# Fitting a minibinder to a DUF971 protein

The starting design is a helical minibinder of 89 residues that lies across several strands and loops of its target, a DUF971 domain-containing protein from Planctomycetia.

Target sequence: MNEDVYPVGLERVDETTVRVQWSDGEEQTLTGEALRNHCPCATCREKRSAPPPDPLELPIVGDSPAVSARAIVSMRPVGNYAYQVTFGDGHDTGIFTFELLRSLKQP

Starting binder sequence: SMDPAFRANMKLLKDVEKVVADVPEAKEAVKKVQKNLEKNPHLAKQPLFDPEALVGAHLNHLEAKTGKPILTKEQKAKVDELFAKFRNS

Structure prediction before any mutation:
Amino acid sequence: MNEDVYPVGLERVDETTVRVQWSDGEEQTLTGEALRNHCPCATCREKRSAPPPDPLELPIVGDSPAVSARAIVSMRPVGNYAYQVTFGDGHDTGIFTFELLRSLKQP
Amino acid sequence: SMDPAFRANMKLLKDVEKVVADVPEAKEAVKKVQKNLEKNPHLAKQPLFDPEALVGAHLNHLEAKTGKPILTKEQKAKVDELFAKFRNS
């Protein structure tokens, strides 16, 4: 509401997982999968808005991306109140506001 | 903590806090990073832990929100000097 919440710490748990300590005392665990599934870039938004595949089409084998593709390679502060995340498959166009990050895991 | 990285980060944050002590929002931002590091001293060795980025990002946000500088020119220059010395140490 009237006080912004911002990160006061950031640590890597493993190759696909980071932990954020927030200014209100909350600690949040974030995974590359959750970040990628909610990536706000234009390409990812378009994929989420696409019609579901025709149920008569055969799915391509390789249901889930490899763990390495969902790795969190880096998180870099950008602009005001956001991180840019680089994923293991090279995707780096997602700018995650602190508000978006907090929305991914409820307290 | 006796760890050299912890001591270096704590000294930096205390020095920055002194520079901004009369600016409540800036002091609070620095103190919250300090308190979190005290609770989690292992963060001082984490490559993702970057006190300049953590403090600076919030100060930049406050200035963007109000449309006014939060620190005087002298305070900003001293804070920048402290962060630069830390990066180069």

All structures and outcomes here are computed predictions, and none has been confirmed by experiment.

From the binder's second helix, Lys32, Val33 and Asn36 meet a patch formed by target Val8, Gln21 and Ser23. His42 and Leu43, in the third helix, rest against target Glu11. The following loop lays Gln46, Leu48 and Phe49 along the target strand from Gly9 to Arg12. In the fourth helix, Leu54 covers target Pro7, Val8 and Gly9, while His58, His61 and Lys65 reach the target loops carrying Asp4, Tyr6 and Tyr81.

## 1. F49Y

Is the F49Y mutant going to bind the target worse? Yes, it is predicted to bind far worse than the starting design, which remains the running best.

In the binder's loop, Phe49 sits against target Gly9, whereas Tyr49 only grazes target Leu10. Hydrogen bonds from binder Lys32 to target Ser23 and from binder His58 to target Tyr81 also disappear. Tyrosine adds just a hydroxyl, so there may be no room or partner for one this close to the strand.

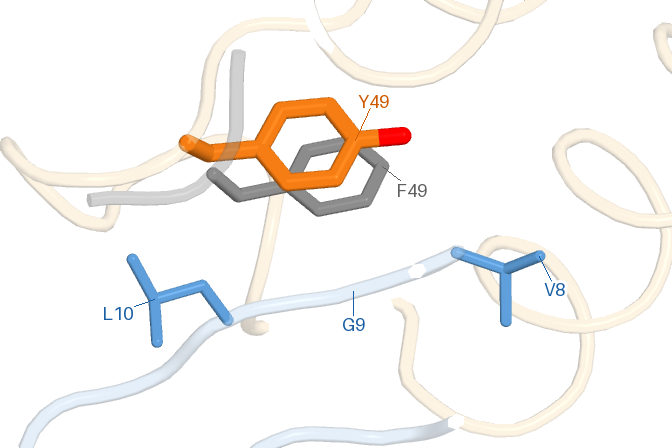
F49Y, with the old side chain in gray, the new one in orange, and target Val8, Gly9 and Leu10 in blue. The close-ups each come from a single predicted structure, whose polar contacts are dashed; the discussion ignores those that don't recur across predictions.

## 2. A57M

What's the likely effect of A57M? A predicted gain in binding, which makes this mutant the running best.

Ala57, in the binder's fourth helix, hardly reaches target Tyr81. Methionine extends to target Pro77, Asn80, Tyr83 and Phe98, and its flexible, nonpolar chain probably fills space that alanine leaves empty. Nearby, binder His58 switches its hydrogen bond from target Tyr81 to Tyr6, and binder Asn60 begins to engage target Asn80.

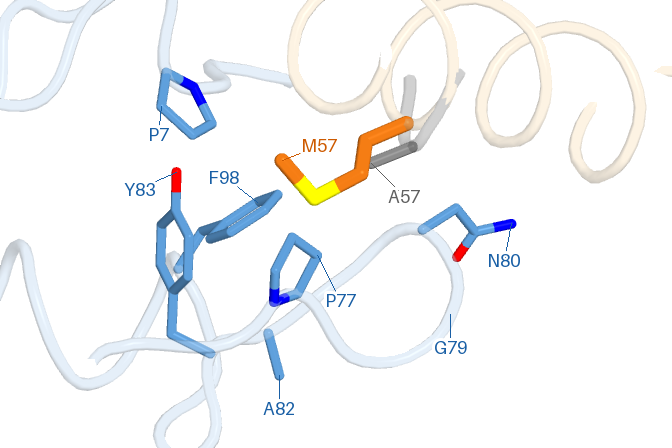
A57M among target residues including Pro77, Asn80, Tyr83 and Phe98.

## 3. Q46N

Would Q46N be a gain or a loss for binding? A gain, according to the prediction, so it joins A57M in the running best.

Both amides at this binder loop position touch target Glu11 and hydrogen-bond to the backbone of target Arg12, but the shorter asparagine also nestles against Arg12. Binder Pro47 now meets that arginine too, and binder Leu48 reaches target Val18, although binder Phe49 comes away from target Gly9. A shorter link may draw this part of the loop closer.

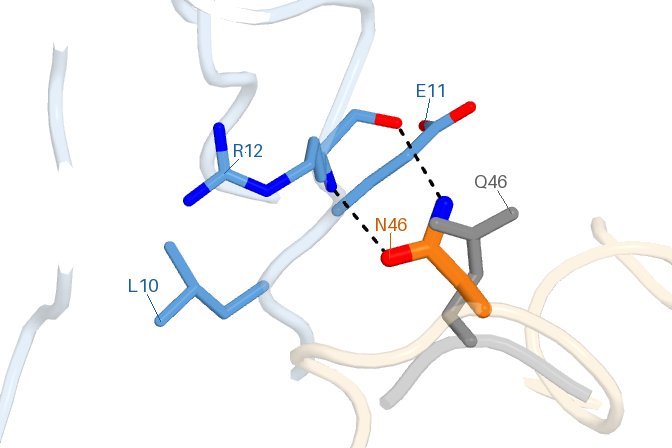
Q46N beside target Leu10, Glu11 and Arg12.

## 4. H42Y and H58Y

Do H42Y and H58Y together compromise recognition of the target? Yes, predicted recognition suffers, and neither is kept.

In the binder's third helix, Tyr42 retains histidine's hydrogen bond to target Glu11 and adds packing against it. In the fourth, Tyr58 still leans on target Tyr6 but no longer hydrogen-bonds to it. That lost bond could explain the decline, though either replacement might be responsible.

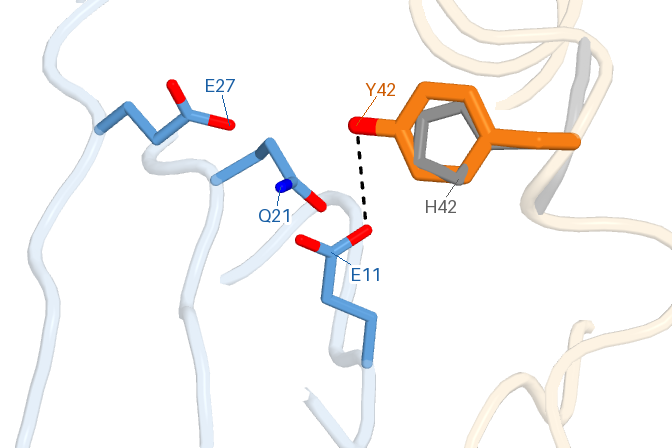
H42Y with target Glu11, Gln21 and Glu27.

## 5. A64E

Is the A64E mutant going to bind less well? No, it is expected to bind about equally, and the running best keeps alanine.

Ala64, in the binder's fourth helix, just brushes target Asn80, and glutamate is long enough to hydrogen-bond to it. A polar group gives up contact with water to form such a bond, which may cancel the benefit.

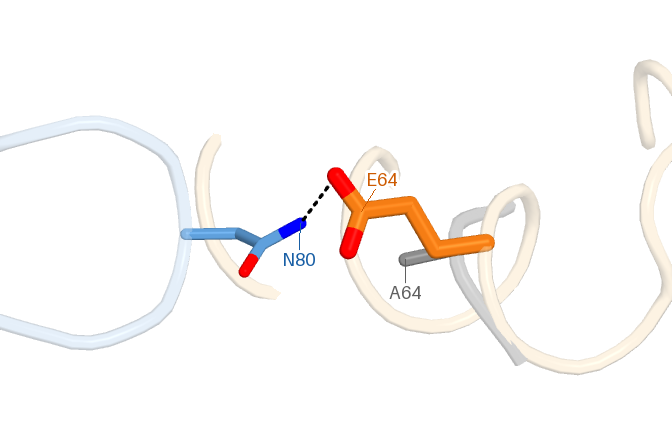
A64E next to target Asn80.

## 6. N36I

What is N36I likely to do? It brings a large predicted loss in binding and is left behind.

Asn36, in the binder's second helix, hydrogen-bonds to the backbone of target Val8 and lies against target Val8 and Gln21. With isoleucine, the binder cannot be placed on the target with confidence. Isoleucine is similar in size but has no side-chain hydrogen-bonding group, which suggests that the amide helps anchor this helix.

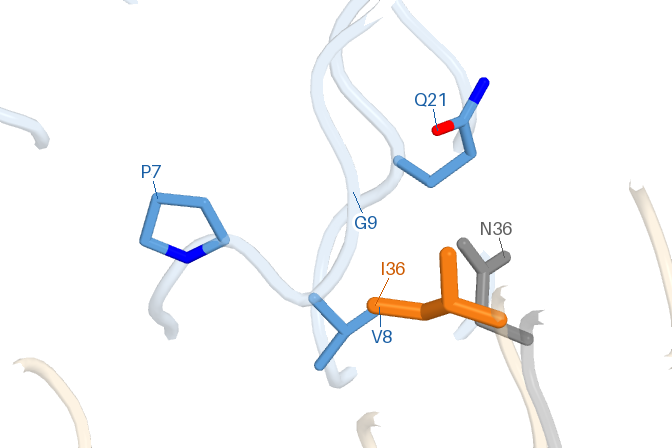
N36I laid onto the earlier design's pose, with target Pro7, Val8, Gly9 and Gln21.

## 7. K65G

Would K65G help or hurt binding? Neither, by the prediction, and lysine stays.

Lys65, in the binder's fourth helix, forms a salt bridge with target Asp4, while glycine makes no consistent contact. The bridge seems to contribute little, as is common for charge pairs exposed to water.

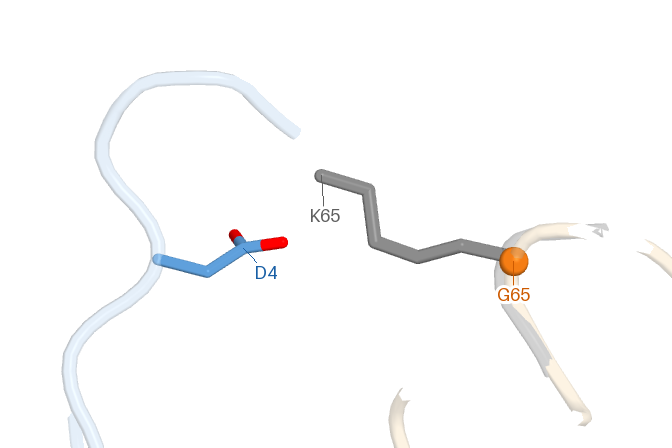
K65G near target Asp4.

## 8. L43K

Does L43K compromise recognition? Yes, modelled recognition falls sharply, so leucine is retained.

Like Leu43 in the binder's third helix, lysine lies against target Glu11, and it adds a hydrogen bond to target Gln21. However, binder Asn36, His42 and Phe49 lose their hydrogen bonds to target Val8, Glu11 and Leu10, respectively. A positive charge beside a glutamate looks attractive, but here it appears to unsettle the surrounding network.

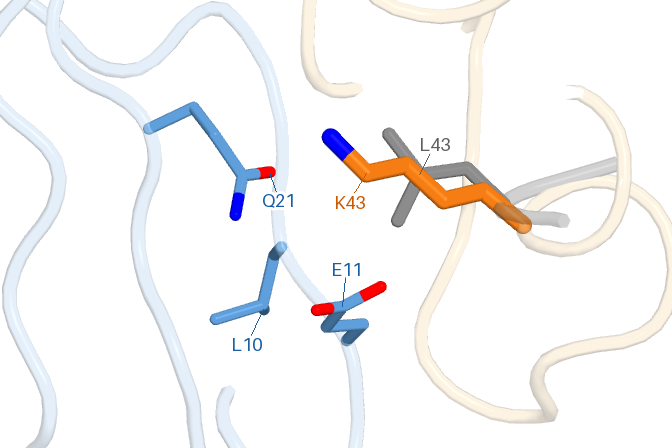
L43K with target Leu10, Glu11 and Gln21.

## 9. L48P and L54A

Will a mutant carrying L48P and L54A bind worse? Yes, far worse in the prediction, and both are dropped.

Binder Leu48 reaches from the loop to target Leu10, Glu11, Arg12 and Val18, and binder Leu54 covers target Pro7 through Gly9 from the fourth helix. The mutant has no reliable modelled position on the target. Proline restricts the backbone and alanine removes nonpolar bulk, so either or both could do the damage.

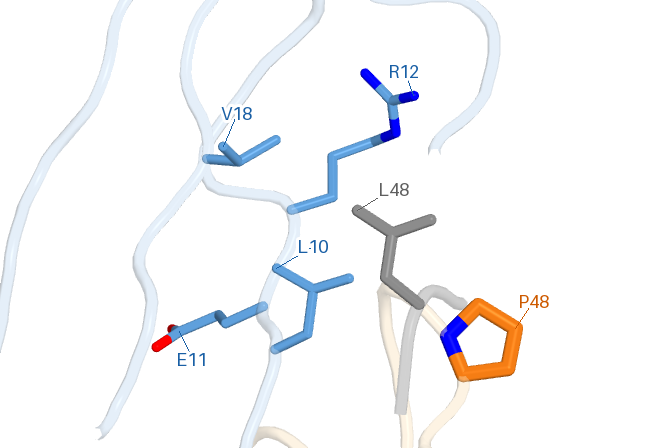
L48P superimposed on the earlier design's pose, with target Leu10, Glu11, Arg12 and Val18.

## 10. L54Y

What's the likely effect of L54Y? A large loss in computed binding, leaving the running best unchanged.

Binder Tyr54 covers target Pro7, Val8 and Gly9 as leucine does, and adds a hydrogen bond to the backbone of target Leu10. Some neighbours gain contacts, but binder Pro47 parts from target Arg12, and binder Leu48 from target Glu11 and Val18. The larger ring may push the loop out of its seat.

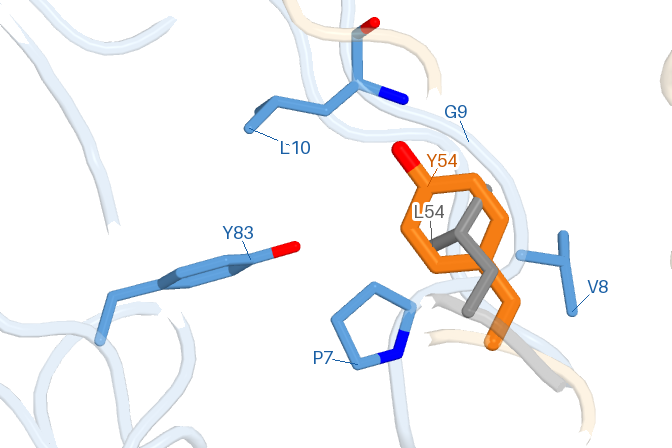
L54Y against target Pro7, Val8, Gly9, Leu10 and Tyr83.

## 11. N40Y and L48M

Would N40Y with L48M be a gain or a loss? Neither one: predicted binding is about the same, and the pair is not carried forward.

Both positions lie in binder loops. Asn40 only skims target Gln21 and Glu27, whereas tyrosine settles against Gln21. Binder Met48 keeps leucine's partners and adds target Ser74, but the backbone hydrogen bond between binder Phe49 and target Leu10 is lost. These changes may offset each other.

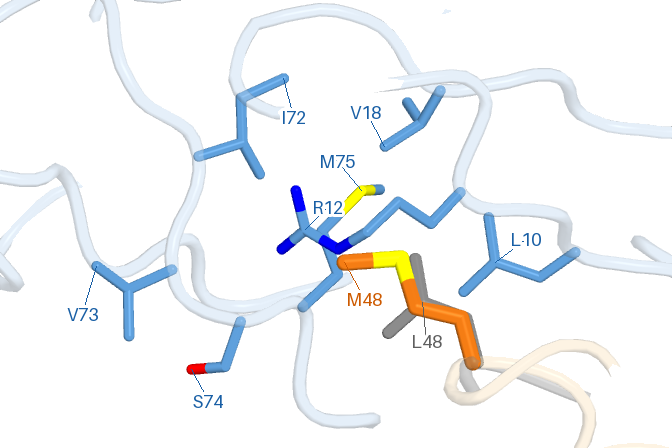
L48M among target residues including Leu10, Arg12, Val18 and Ser74.

## 12. K32P

Does K32P impair recognition of the target? No, computed recognition is essentially unaffected, and the running best stays as it is.

In the running best, Lys32 of the second helix makes only glancing contact with target Glu3, Tyr6, Val8 and Ser23. Proline rests on target Val8, and binder Asn36 gains a hydrogen bond to target Gln21. Proline usually strains a helix, so the new contacts may be compensating for that cost.

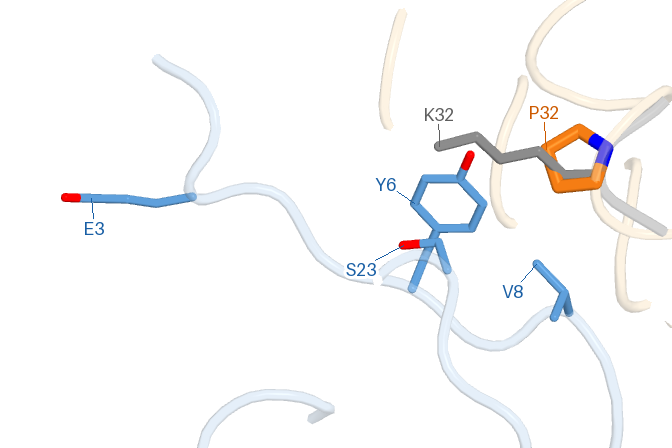
K32P with target Glu3, Tyr6, Val8 and Ser23.

## 13. L43Y

Is the L43Y mutant going to bind worse? Yes, it is predicted to be far worse and is set aside.

Binder Leu43 fits against target Glu11, but with tyrosine no dependable arrangement of the complex emerges, so there are no new contacts to interpret. Taken with L43K, this suggests that the site suits a compact, nonpolar side chain better than a longer, more polar one.

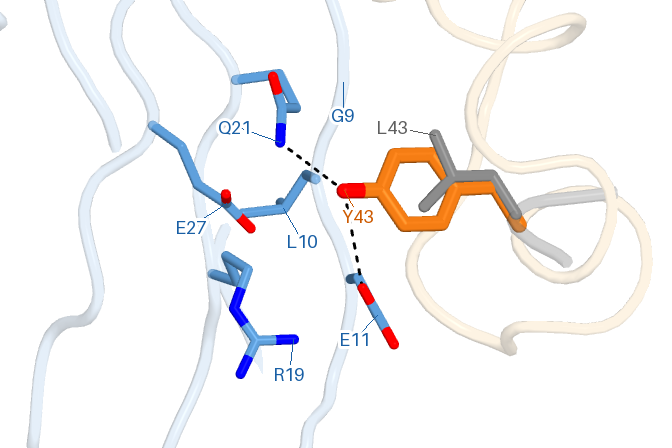
L43Y near target residues including Leu10, Glu11, Arg19 and Gln21.

## 14. L43H and P47K

What are L43H and P47K likely to do together? They cause a large drop in predicted binding, and neither is adopted.

Binder His43 still touches target Glu11 and now hydrogen-bonds to it. In the binder's loop, Lys47 gives up proline's contact with target Arg12, Leu48 leaves target Glu11, and Phe49 loses its backbone bond to target Leu10. The result fits a preference for leucine at position 43, although losing the rigid proline may also loosen the loop.

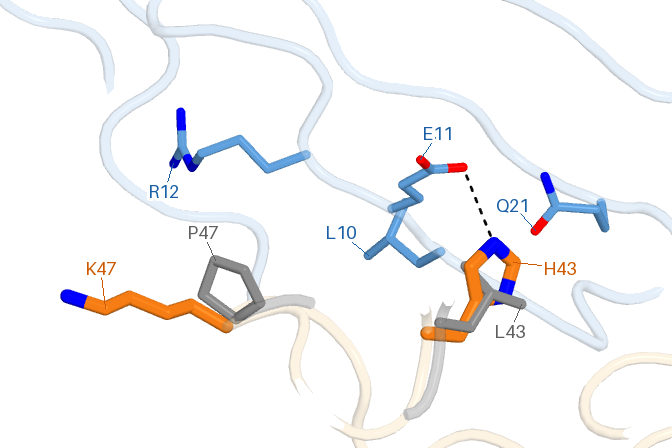
L43H and P47K beside target Leu10, Glu11, Arg12 and Gln21.

## 15. L48R

Would L48R be a gain or a loss for binding? A large predicted loss, so the running best is unchanged.

Binder Leu48 lies against target Leu10, Glu11, Arg12 and Val18, while the arginine mutant's placement is too uncertain to read. A plausible reason is that it brings a positive charge into a partly nonpolar site, right beside the target's own Arg12.

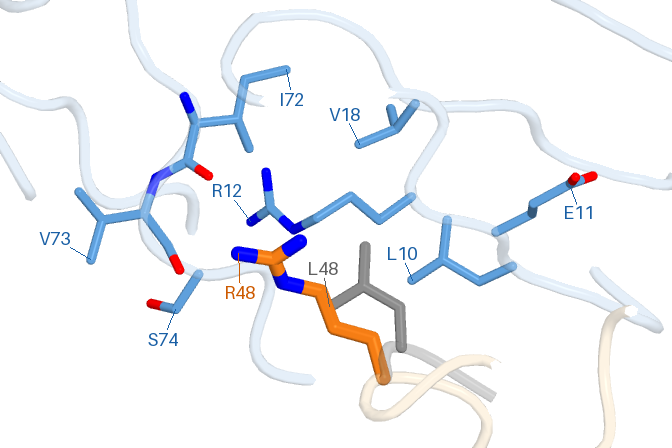
L48R laid onto the earlier design's pose, with target residues including Leu10, Arg12, Val18 and Ile72.

## 16. N60H

Does N60H compromise recognition? No, the prediction shows no real change, and asparagine remains.

In the binder's fourth helix, both residues sit against target Asn80 and hydrogen-bond to it through their own backbone. That bond needs no particular side chain, which probably explains the tolerance.

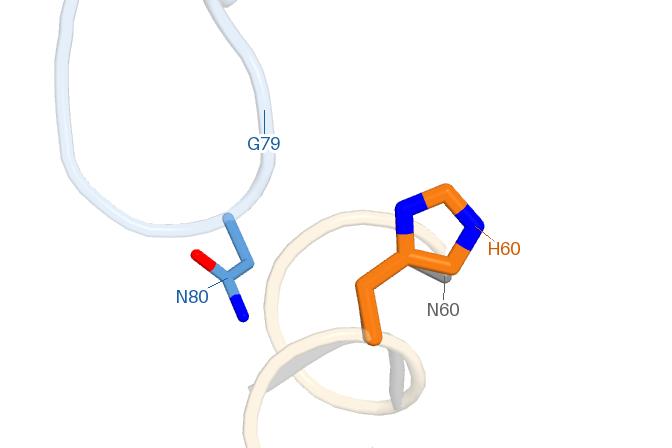
N60H alongside target Gly79 and Asn80.

## 17. L48F and H61Y

Is the mutant with L48F and H61Y going to bind worse? No, it is predicted to bind better, and both replacements enter the running best.

Binder Phe48 keeps leucine's partners and extends to target Ile72, Val73, Ser74 and Met75. In the fourth helix, binder Tyr61 preserves histidine's hydrogen bond to target Asp4 and its contact with target Asn80, but no longer packs against Asp4. Elsewhere, binder Asn36 gains a hydrogen bond to target Gln21, while binder His58 and Asn60 lose theirs to target Tyr6 and Asn80.

The phenyl ring's broader nonpolar coverage is an appealing explanation, but neither replacement is tested alone, so the credit belongs to the pair.

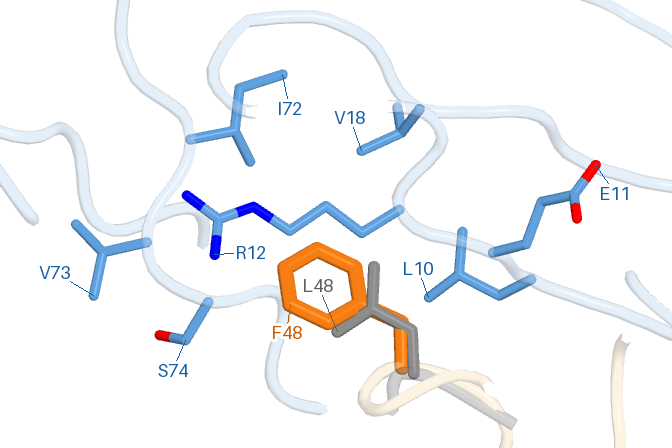
L48F among target residues including Leu10, Arg12, Val18, Ile72, Val73 and Ser74.

## 18. K65R

What's the likely effect of K65R? No real change in predicted binding, so it is not kept.

Binder Arg65 forms a salt bridge with target Asp4 just as lysine does. Since glycine is also tolerated here, this position appears to bear little of the load.

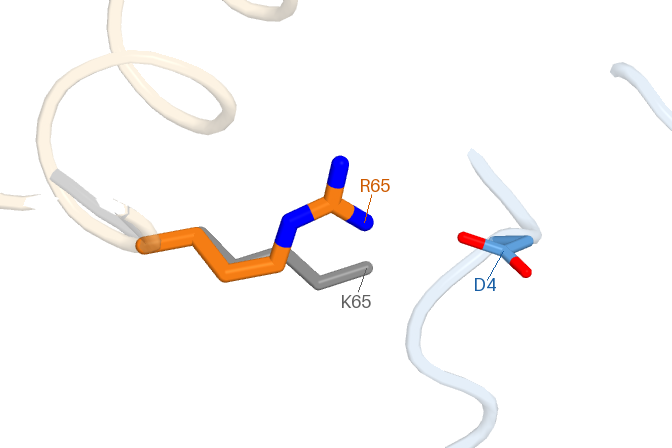
K65R next to target Asp4.

## 19. V33F and N46H

Would V33F with N46H strengthen or weaken binding? They weaken modelled binding greatly, and both are discarded.

Val33, in the binder's second helix, touches target Val8. Binder Asn46 lies along target Glu11 and Arg12, bonding to the latter's backbone. With rings at both positions, no trustworthy bound structure is found. Either could crowd a close fit, but their effects cannot be separated.

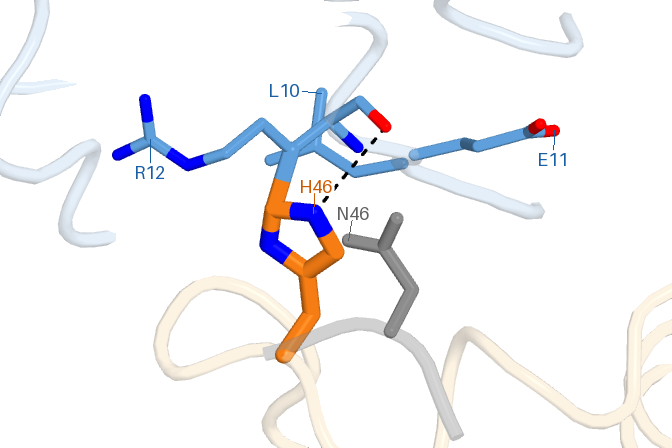
N46H with target Leu10, Glu11 and Arg12.

## The resulting design

The overall best design is mutant 17, which carries Q46N, L48F, A57M and H61Y. It is predicted to bind far better than the starting design, and its interface is modelled with confidence.

Final binder sequence: SMDPAFRANMKLLKDVEKVVADVPEAKEAVKKVQKNLEKNPHLAKNPFFDPEALVGMHLNYLEAKTGKPILTKEQKAKVDELFAKFRNS

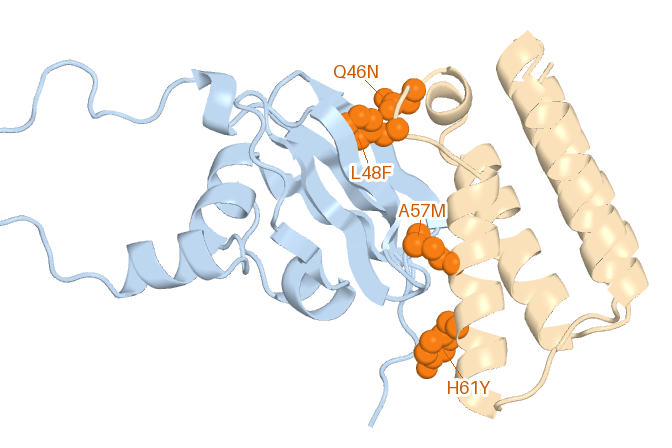
The final complex, with the target in pale blue, the binder in pale orange and the side chains that differ from the start as orange spheres.

## What this target wants from a binder

The predictions favor large nonpolar side chains at two sites. Methionine at binder position 57 reaches target Pro77, Tyr83 and Phe98. Phenylalanine at binder position 48, favored together with Tyr61, spans the target surface from Leu10 and Val18 to Ile72 through Met75.

Along the target strand from Val8 to Arg12, they favor compact side chains and hydrogen bonds to the backbone. Binder Asn36 and Asn46 supply short amides, the backbone of binder Phe49 pairs with target Leu10, and binder Leu43 and Leu54 provide close nonpolar packing. Binder positions 32, 60, 64 and 65 tolerate the replacements tried but gain nothing from them.

The predictions argue against arginine at binder position 48, lysine at 43, isoleucine at 36, and tyrosine at 43, 49 or 54. An extra hydrogen bond is not enough by itself to improve predicted binding: the favored designs fill nonpolar space while keeping their hold on the strand.